Side-chain replacements in a minibinder against biotin carboxyl carrier protein

A phenylalanine in a loop is the aromatic landmark of an otherwise mostly aliphatic site on the target, the biotin carboxyl carrier protein of acetyl-CoA carboxylase from the PVC group of bacteria. All structures and outcomes below are computed predictions, untested by experiment.

Target sequence: MKKNDLSVFEIEKDGFRLKLQKDPATQSAAATSPAGSSPSQTETTISETAPSTPQSVESLLLREIVSPMVGTFYRSGSPDGPPFVDVGKTVTEDTVVCIIEAMKVMNEIKAETGGVIAEVVAENGKPVQFGQVLFRVR

Starting binder, a helical protein of 83 residues: SHFMRYYRRRFRRMSEREMRRLTREFEGNYEALREFMRDLVEEYRPILGEEVQAYWDRFLAEGEAGAIATLQNFHFFVRQRLQ

Modelled complex:
Amino acid sequence: MKKNDLSVFEIEKDGFRLKLQKDPATQSAAATSPAGSSPSQTETTISETAPSTPQSVESLLLREIVSPMVGTFYRSGSPDGPPFVDVGKTVTEDTVVCIIEAMKVMNEIKAETGGVIAEVVAENGKPVQFGQVLFRVR
Amino acid sequence: SHFMRYYRRRFRRMSEREMRRLTREFEGNYEALREFMRDLVEEYRPILGEEVQAYWDRFLAEGEAGAIATLQNFHFFVRQRLQ
Repeated sequence: MKKNDLSVFEIEKDGFRLKLQKDPATQSAAATSPAGSSPSQTETTISETAPSTPQSVESLLLREIVSPMVGTFYRSGSPDGPPFVDVGKTVTEDTVVCIIEAMKVMNEIKAETGGVIAEVVAENGKPVQFGQVLFRVR
Repeated sequence: SHFMRYYRRRFRRMSEREMRRLTREFEGNYEALREFMRDLVEEYRPILGEEVQAYWDRFLAEGEAGAIATLQNFHFFVRQRLQ
């Protein structure tokens, strides 16, 4: 009874289901976006070009390079240096793609997948969390 | 526990997905997390040296609020050194 506190009865606690069903993120994402479209300069420019072409579908097919640690994201190994990768660069599993700094140590992060960098998602000099998407790869 | 011993043996080879699952098991249970981290530090200090102590010191300094992040960073450190 006591060590089974993990299993059966905890599962019916809404902790799991409630958090997953609390995907009101779907609702807020949809509802909030249109409200922000007032800065329509962007919308106006794009509307004629790709209204029916969902770029998001292409993004969903991409593989992701995620942060294996918590720290500060840097695109280059030195302040003066070029970024390790940019959109269009071919990477392999062993290609260094960025630095994550923690505890004053600069940690080189490898792609761990092969392909071509399609997007740089993380921002240089900003904190990143474990599992946060850093790059997308086709 | 058997769960903790299983993951301690796998620690250096755990995938990010396994690490995420492990850290979820520790949410709300700082005492279990602290015991797990302590056992890891004791296991890896003779292998990897003084840098392991810095992770233990950070873990204690951050308390419950930063404990999961410190464990995640320790995992990356161990993987980097023992790959």

Initially, binder Glu16, Met19 and Gln72 meet that phenylalanine, target Phe130, while binder Tyr55 and Arg58 rest on target Met103. Binder Ala69, Asn73 and Phe76 cover the target loop from Pro68 to Val70. Each trial modifies the baseline, the best design so far, and is compared with it.

Trial 1. The Gln72 to Trp variant shows greatly reduced predicted binding. Gln72, in helix 5, lies against target Phe130, whereas the variant has no reliable placement. The bulky indole may not fit there. The baseline stays.

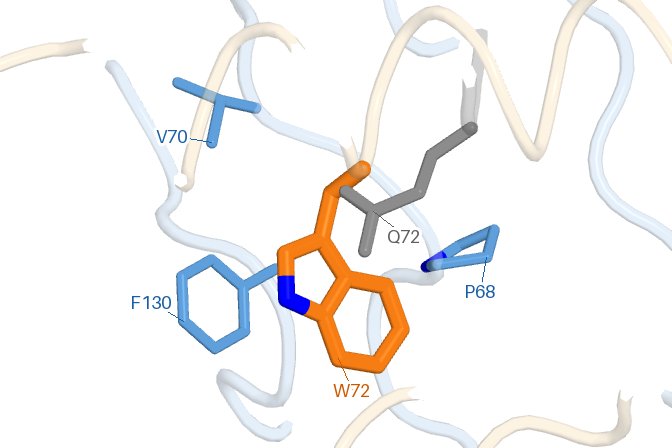
Gln72 to Trp, with the old side chain gray, the new one orange, and target Pro68, Val70 and Phe130 blue. The close-ups each come from a single predicted structure, whose polar contacts are dashed; only those that persist from model to model count as bonds in the text.

Trial 2. The form carrying Glu16 to Asp, Ala54 to Ile, Ala69 to Gly and Asn73 to Ser is predicted to grip the target far less tightly. In the baseline, Glu16 meets target Phe130, Ala54 grazes target Met103, and Ala69 and Asn73 sit against target Val70. No dependable complex emerges, and no single replacement can be blamed. All are discarded.

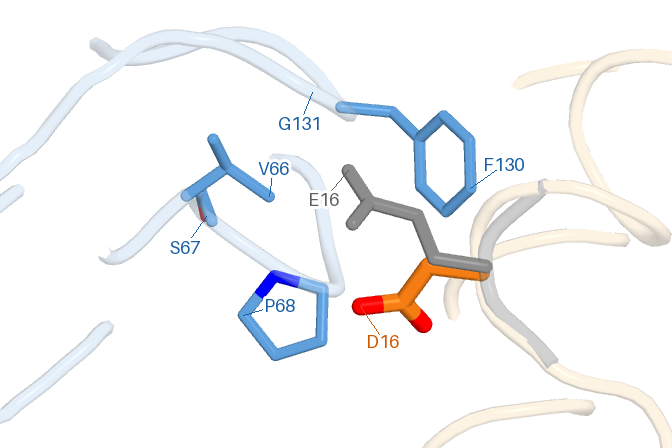
Glu16 to Asp, overlaid on the baseline pose, with target Val66, Pro68 and Phe130.

Trial 3. With Asn73 to Phe and Phe76 to His, the binder is expected to bind much less avidly. These helix 5 replacements remove the amide that hydrogen-bonds to the target Val70 backbone and the nonpolar ring that covers target Pro68, Met69, Asn107 and Ile109. Either loss could explain why docking becomes uncertain. Neither replacement is kept.

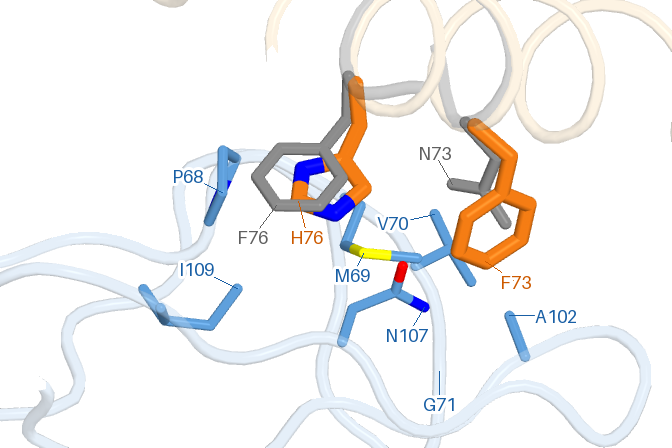
Asn73 to Phe and Phe76 to His, overlaid on the baseline pose, with target Pro68, Met69, Val70 and Ile109.

Trial 4. The variant with Ala54 to Arg and Phe76 to Met shows sharply reduced computed binding. It lacks a credible bound position and is dropped. Ala54, in helix 4, only brushes target Met103, so losing the broad, flat contact of Phe76 seems the likelier cause, although the effects are not separated.

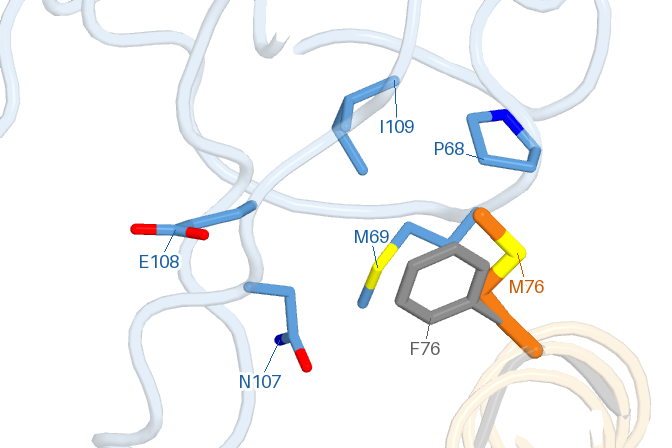
Phe76 to Met, overlaid on the baseline pose, with target Pro68, Met69, Asn107 and Ile109.

Trial 5. The form with Gln72 to Asp and Gln80 to Met is modelled as gripping far less tightly. Gln72 contacts target Phe130, and Gln80, further along helix 5, scarcely reaches target Glu108. A short, charged aspartate may suit an aromatic neighbour poorly, but there is no trustworthy complex to inspect. The baseline stands.

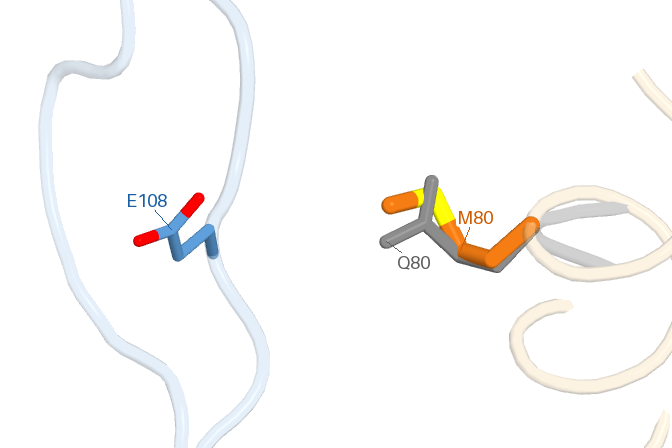
Gln80 to Met, overlaid on the baseline pose, with target Glu108.

Trial 6. With Asn73 to Gln and Phe76 to Leu, the binder is predicted to bind far less avidly. Both replacements are conservative, yet no clear binding mode survives. The longer amide might miss the target Val70 backbone, or leucine might cover target Pro68 and Ile109 less well than a ring. Both are rejected.

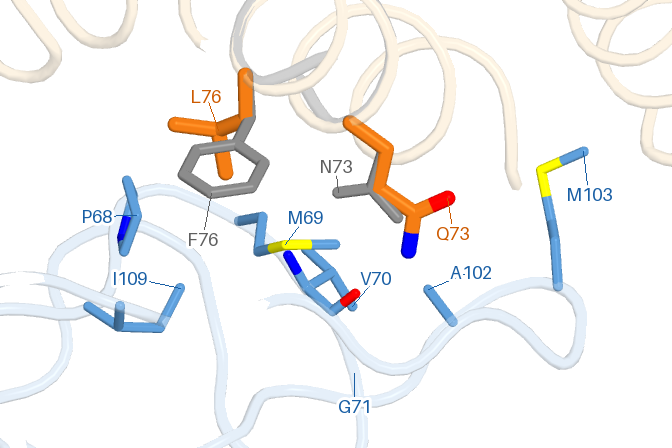
Asn73 to Gln and Phe76 to Leu, overlaid on the baseline pose, with target Pro68, Met69, Val70 and Ile109.

Trial 7. The Met19 to Gly variant shows much weaker predicted binding. Met19, in helix 2, leans on target Phe130. Glycine removes that nonpolar side chain and may also loosen the helix, which could explain why the variant cannot be placed reliably. Methionine stays.

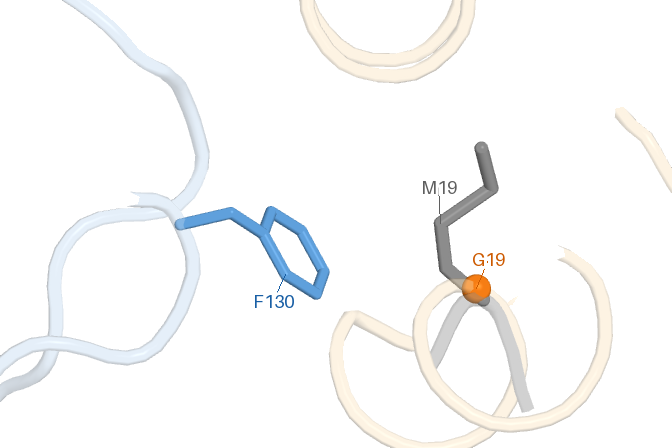
Met19 to Gly, overlaid on the baseline pose, with target Phe130.

Trial 8. The form with Arg20 to Asp and Ala69 to Thr is expected to grip much less tightly. Arg20, in helix 2, skims target Phe130 and Gly131, while Ala69 sits against target Val70, where branched threonine could be crowded. The variant's position is unresolved, and either replacement may be responsible. Neither is adopted.

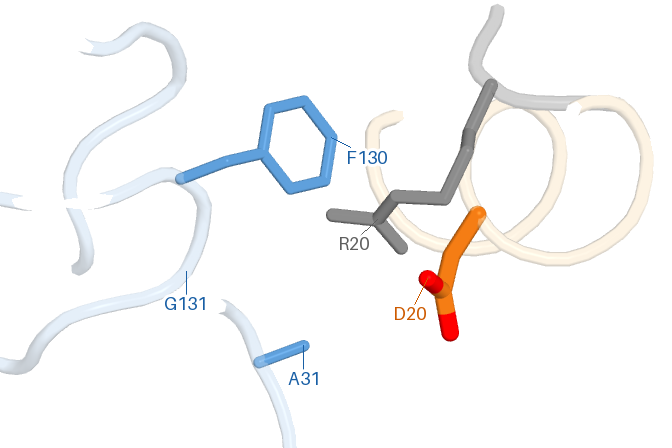
Arg20 to Asp with target Phe130 and Gly131.

Trial 9. With Arg58 to Glu, the binder is predicted to bind more avidly. Both side chains reach from helix 4 to target Met103, and the binder shifts on the target. Reversing the charge may improve the electrostatics, but the contacts do not explain the gain. Glu58 enters the baseline.

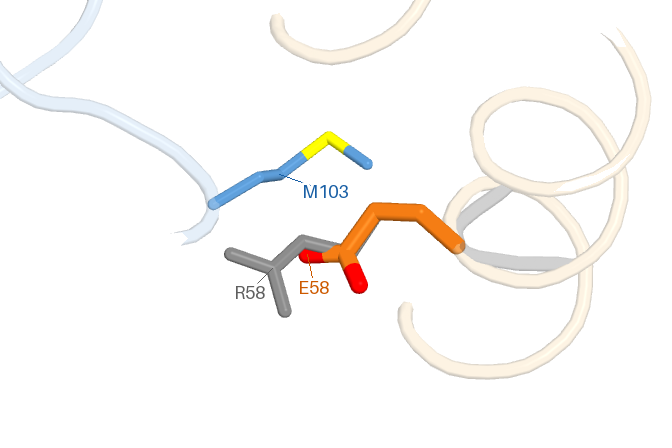
Arg58 to Glu with target Met103, the old binder overlaid on the new pose.

Trial 10. The variant with Glu16 to Leu and Ala54 to Glu shows greatly improved predicted binding. The binder repositions, and Leu16, in helix 2, keeps the contact with target Phe130 while adding target Pro68. Glu54, like alanine, only grazes target Met103. A nonpolar side chain against two nonpolar rings is a plausible source of the gain, though it is not tested alone. Both are carried forward.

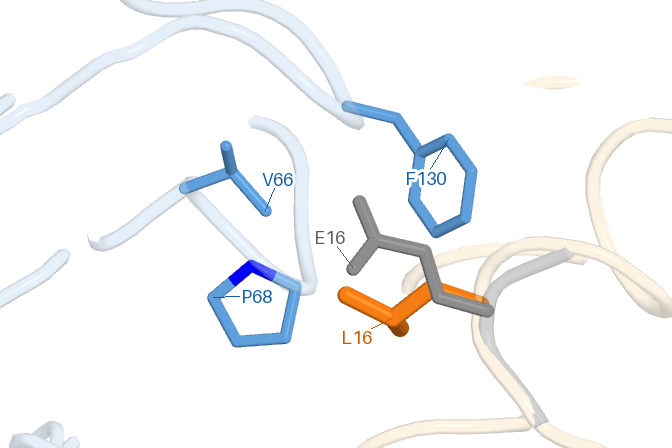
Glu16 to Leu with target Val66, Pro68 and Phe130, the old binder overlaid on the new pose.

Trial 11. The form carrying Tyr6 to Arg, Arg24 to Tyr, Asp39 to Glu and Ala61 to Glu is computed to grip more tightly. These positions, spread over helices 1 to 4, make no persistent target contact before or after. The pose changes, but contacts leave the improvement unexplained. All four join the baseline.

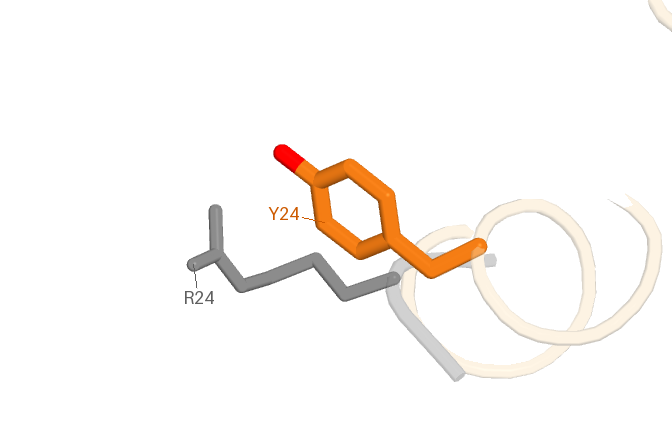
Arg24 to Tyr, with no target residue near enough to draw.

Trial 12. With Glu64 to Val, the binder is expected to bind about as before. Although the binder moves, neither side chain at this loop position consistently reaches the target, which may explain the tolerance. The baseline keeps Glu64.

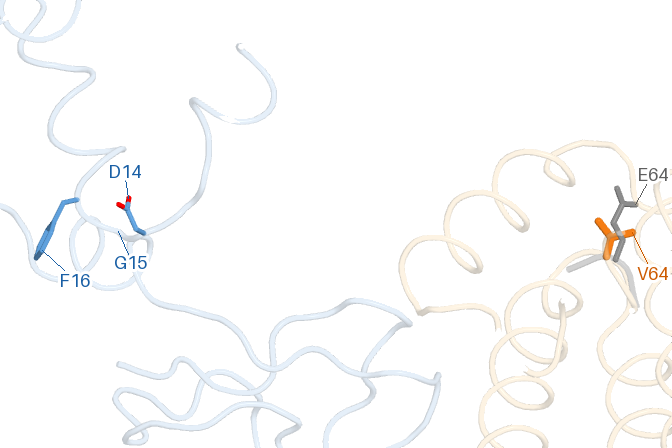
Glu64 to Val with target Asp14, Gly15 and Phe16.

Trial 13. The Asn73 to Lys variant shows severely reduced predicted binding. Asn73 nestles against target Met69 and Val70 and hydrogen-bonds to the latter's backbone, whereas lysine leaves no convincing complex. This lone replacement suggests that a long, charged side chain cannot stand in for the compact amide. Asn73 is retained.

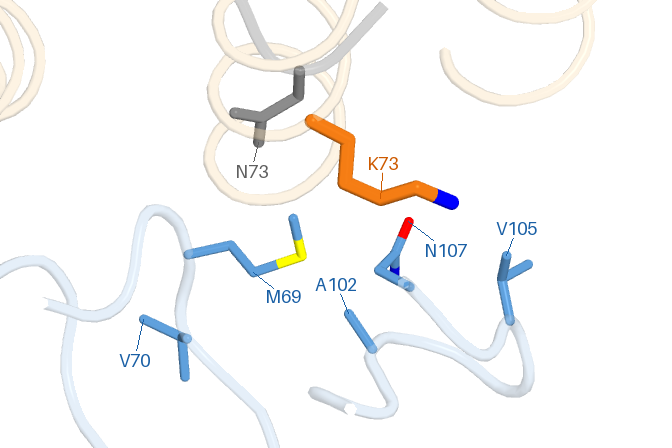
Asn73 to Lys with target Met69, Val70, Ala102 and Asn107.

Trial 14. The form with Tyr55 to Gln and Glu64 to Leu is predicted to grip far less tightly. The binder shifts, and position 55 in helix 4 loses its hold on target Met103, while position 64 still makes no lasting contact. Since aromatic rings pair well with methionine and position 64 tolerates valine, the lost tyrosine is the probable cause. The baseline is unchanged.

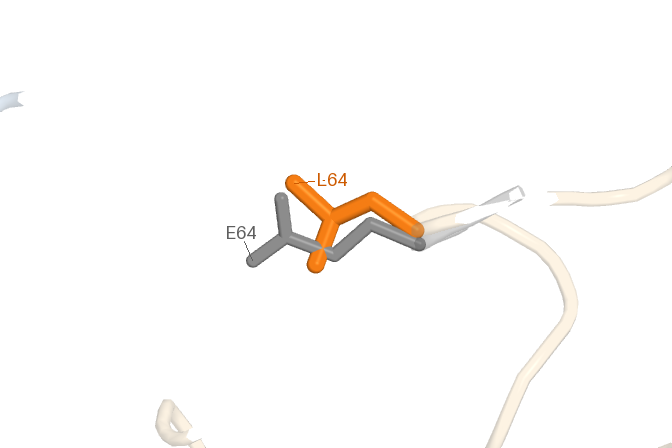
Glu64 to Leu, the old binder overlaid on the new pose, with no target residue near enough to draw.

Trial 15. With His2 to Phe, Leu16 to Glu, Tyr24 to Arg and Arg34 to Glu, the binder is expected to bind less avidly. In the altered pose, Glu16 touches target Pro68 but loses leucine's contact with target Phe130. The other positions never steadily engage the target. This fits a preference for leucine without isolating it, and the replacements are set aside.

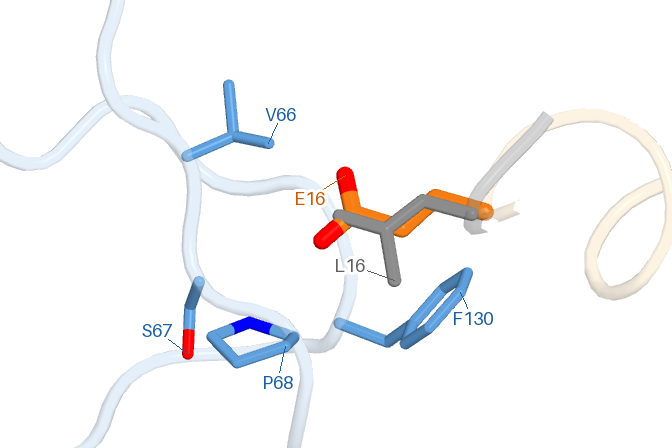
Leu16 to Glu with target Val66, Pro68 and Phe130.

Trial 16. The Glu54 to Met variant shows essentially unchanged predicted binding. The binder shifts, and methionine brushes target Val105 as well as Met103, contacts apparently too light to matter. Glu54 stays.

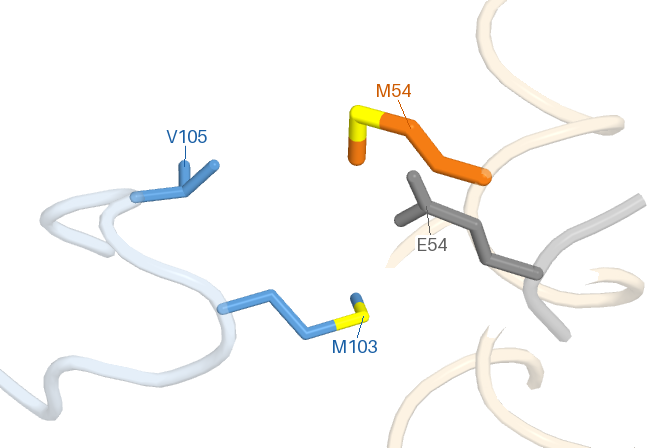
Glu54 to Met with target Met103 and Val105.

The best design is the baseline from trial 11, predicted to bind far better than the start. It carries Tyr6 to Arg, Glu16 to Leu, Arg24 to Tyr, Asp39 to Glu, Ala54 to Glu, Arg58 to Glu and Ala61 to Glu.

Final sequence: SHFMRRYRRRFRRMSLREMRRLTYEFEGNYEALREFMRELVEEYRPILGEEVQEYWDEFLEEGEAGAIATLQNFHFFVRQRLQ

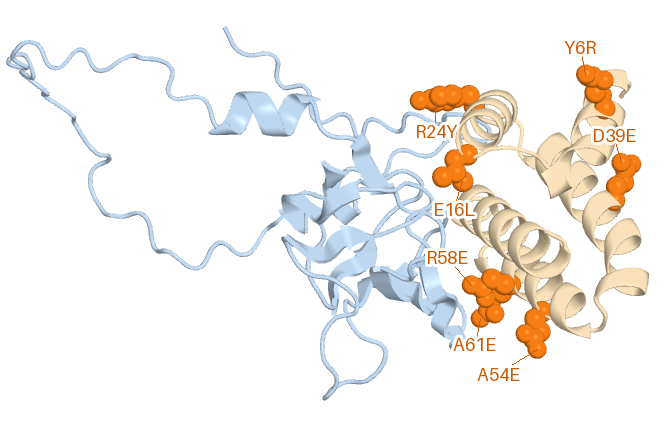
The final complex, with the target pale blue, the binder pale orange and side chains that differ from the start as orange spheres.

The predictions favor a binder that covers this target's nonpolar loops and hydrogen-bonds to the backbone of its Val70. In the confidently modelled final interface, binder helix 5 supplies a small Ala69, the short amide of Asn73 and the aromatic Phe76. Target Phe130 is best served by nonpolar Leu16 and Met19 alongside neutral Gln72, and target Met103 by aromatic Tyr55 and by glutamate over arginine at binder position 58.

The predictions argue against tryptophan at binder position 72, glycine at 19 and lysine at 73. Replacing Tyr55, Ala69 or Phe76, or returning Leu16 to glutamate, also looks unfavorable, though that evidence comes only from combined replacements. Binder positions 54 and 64 appear to allow some variation.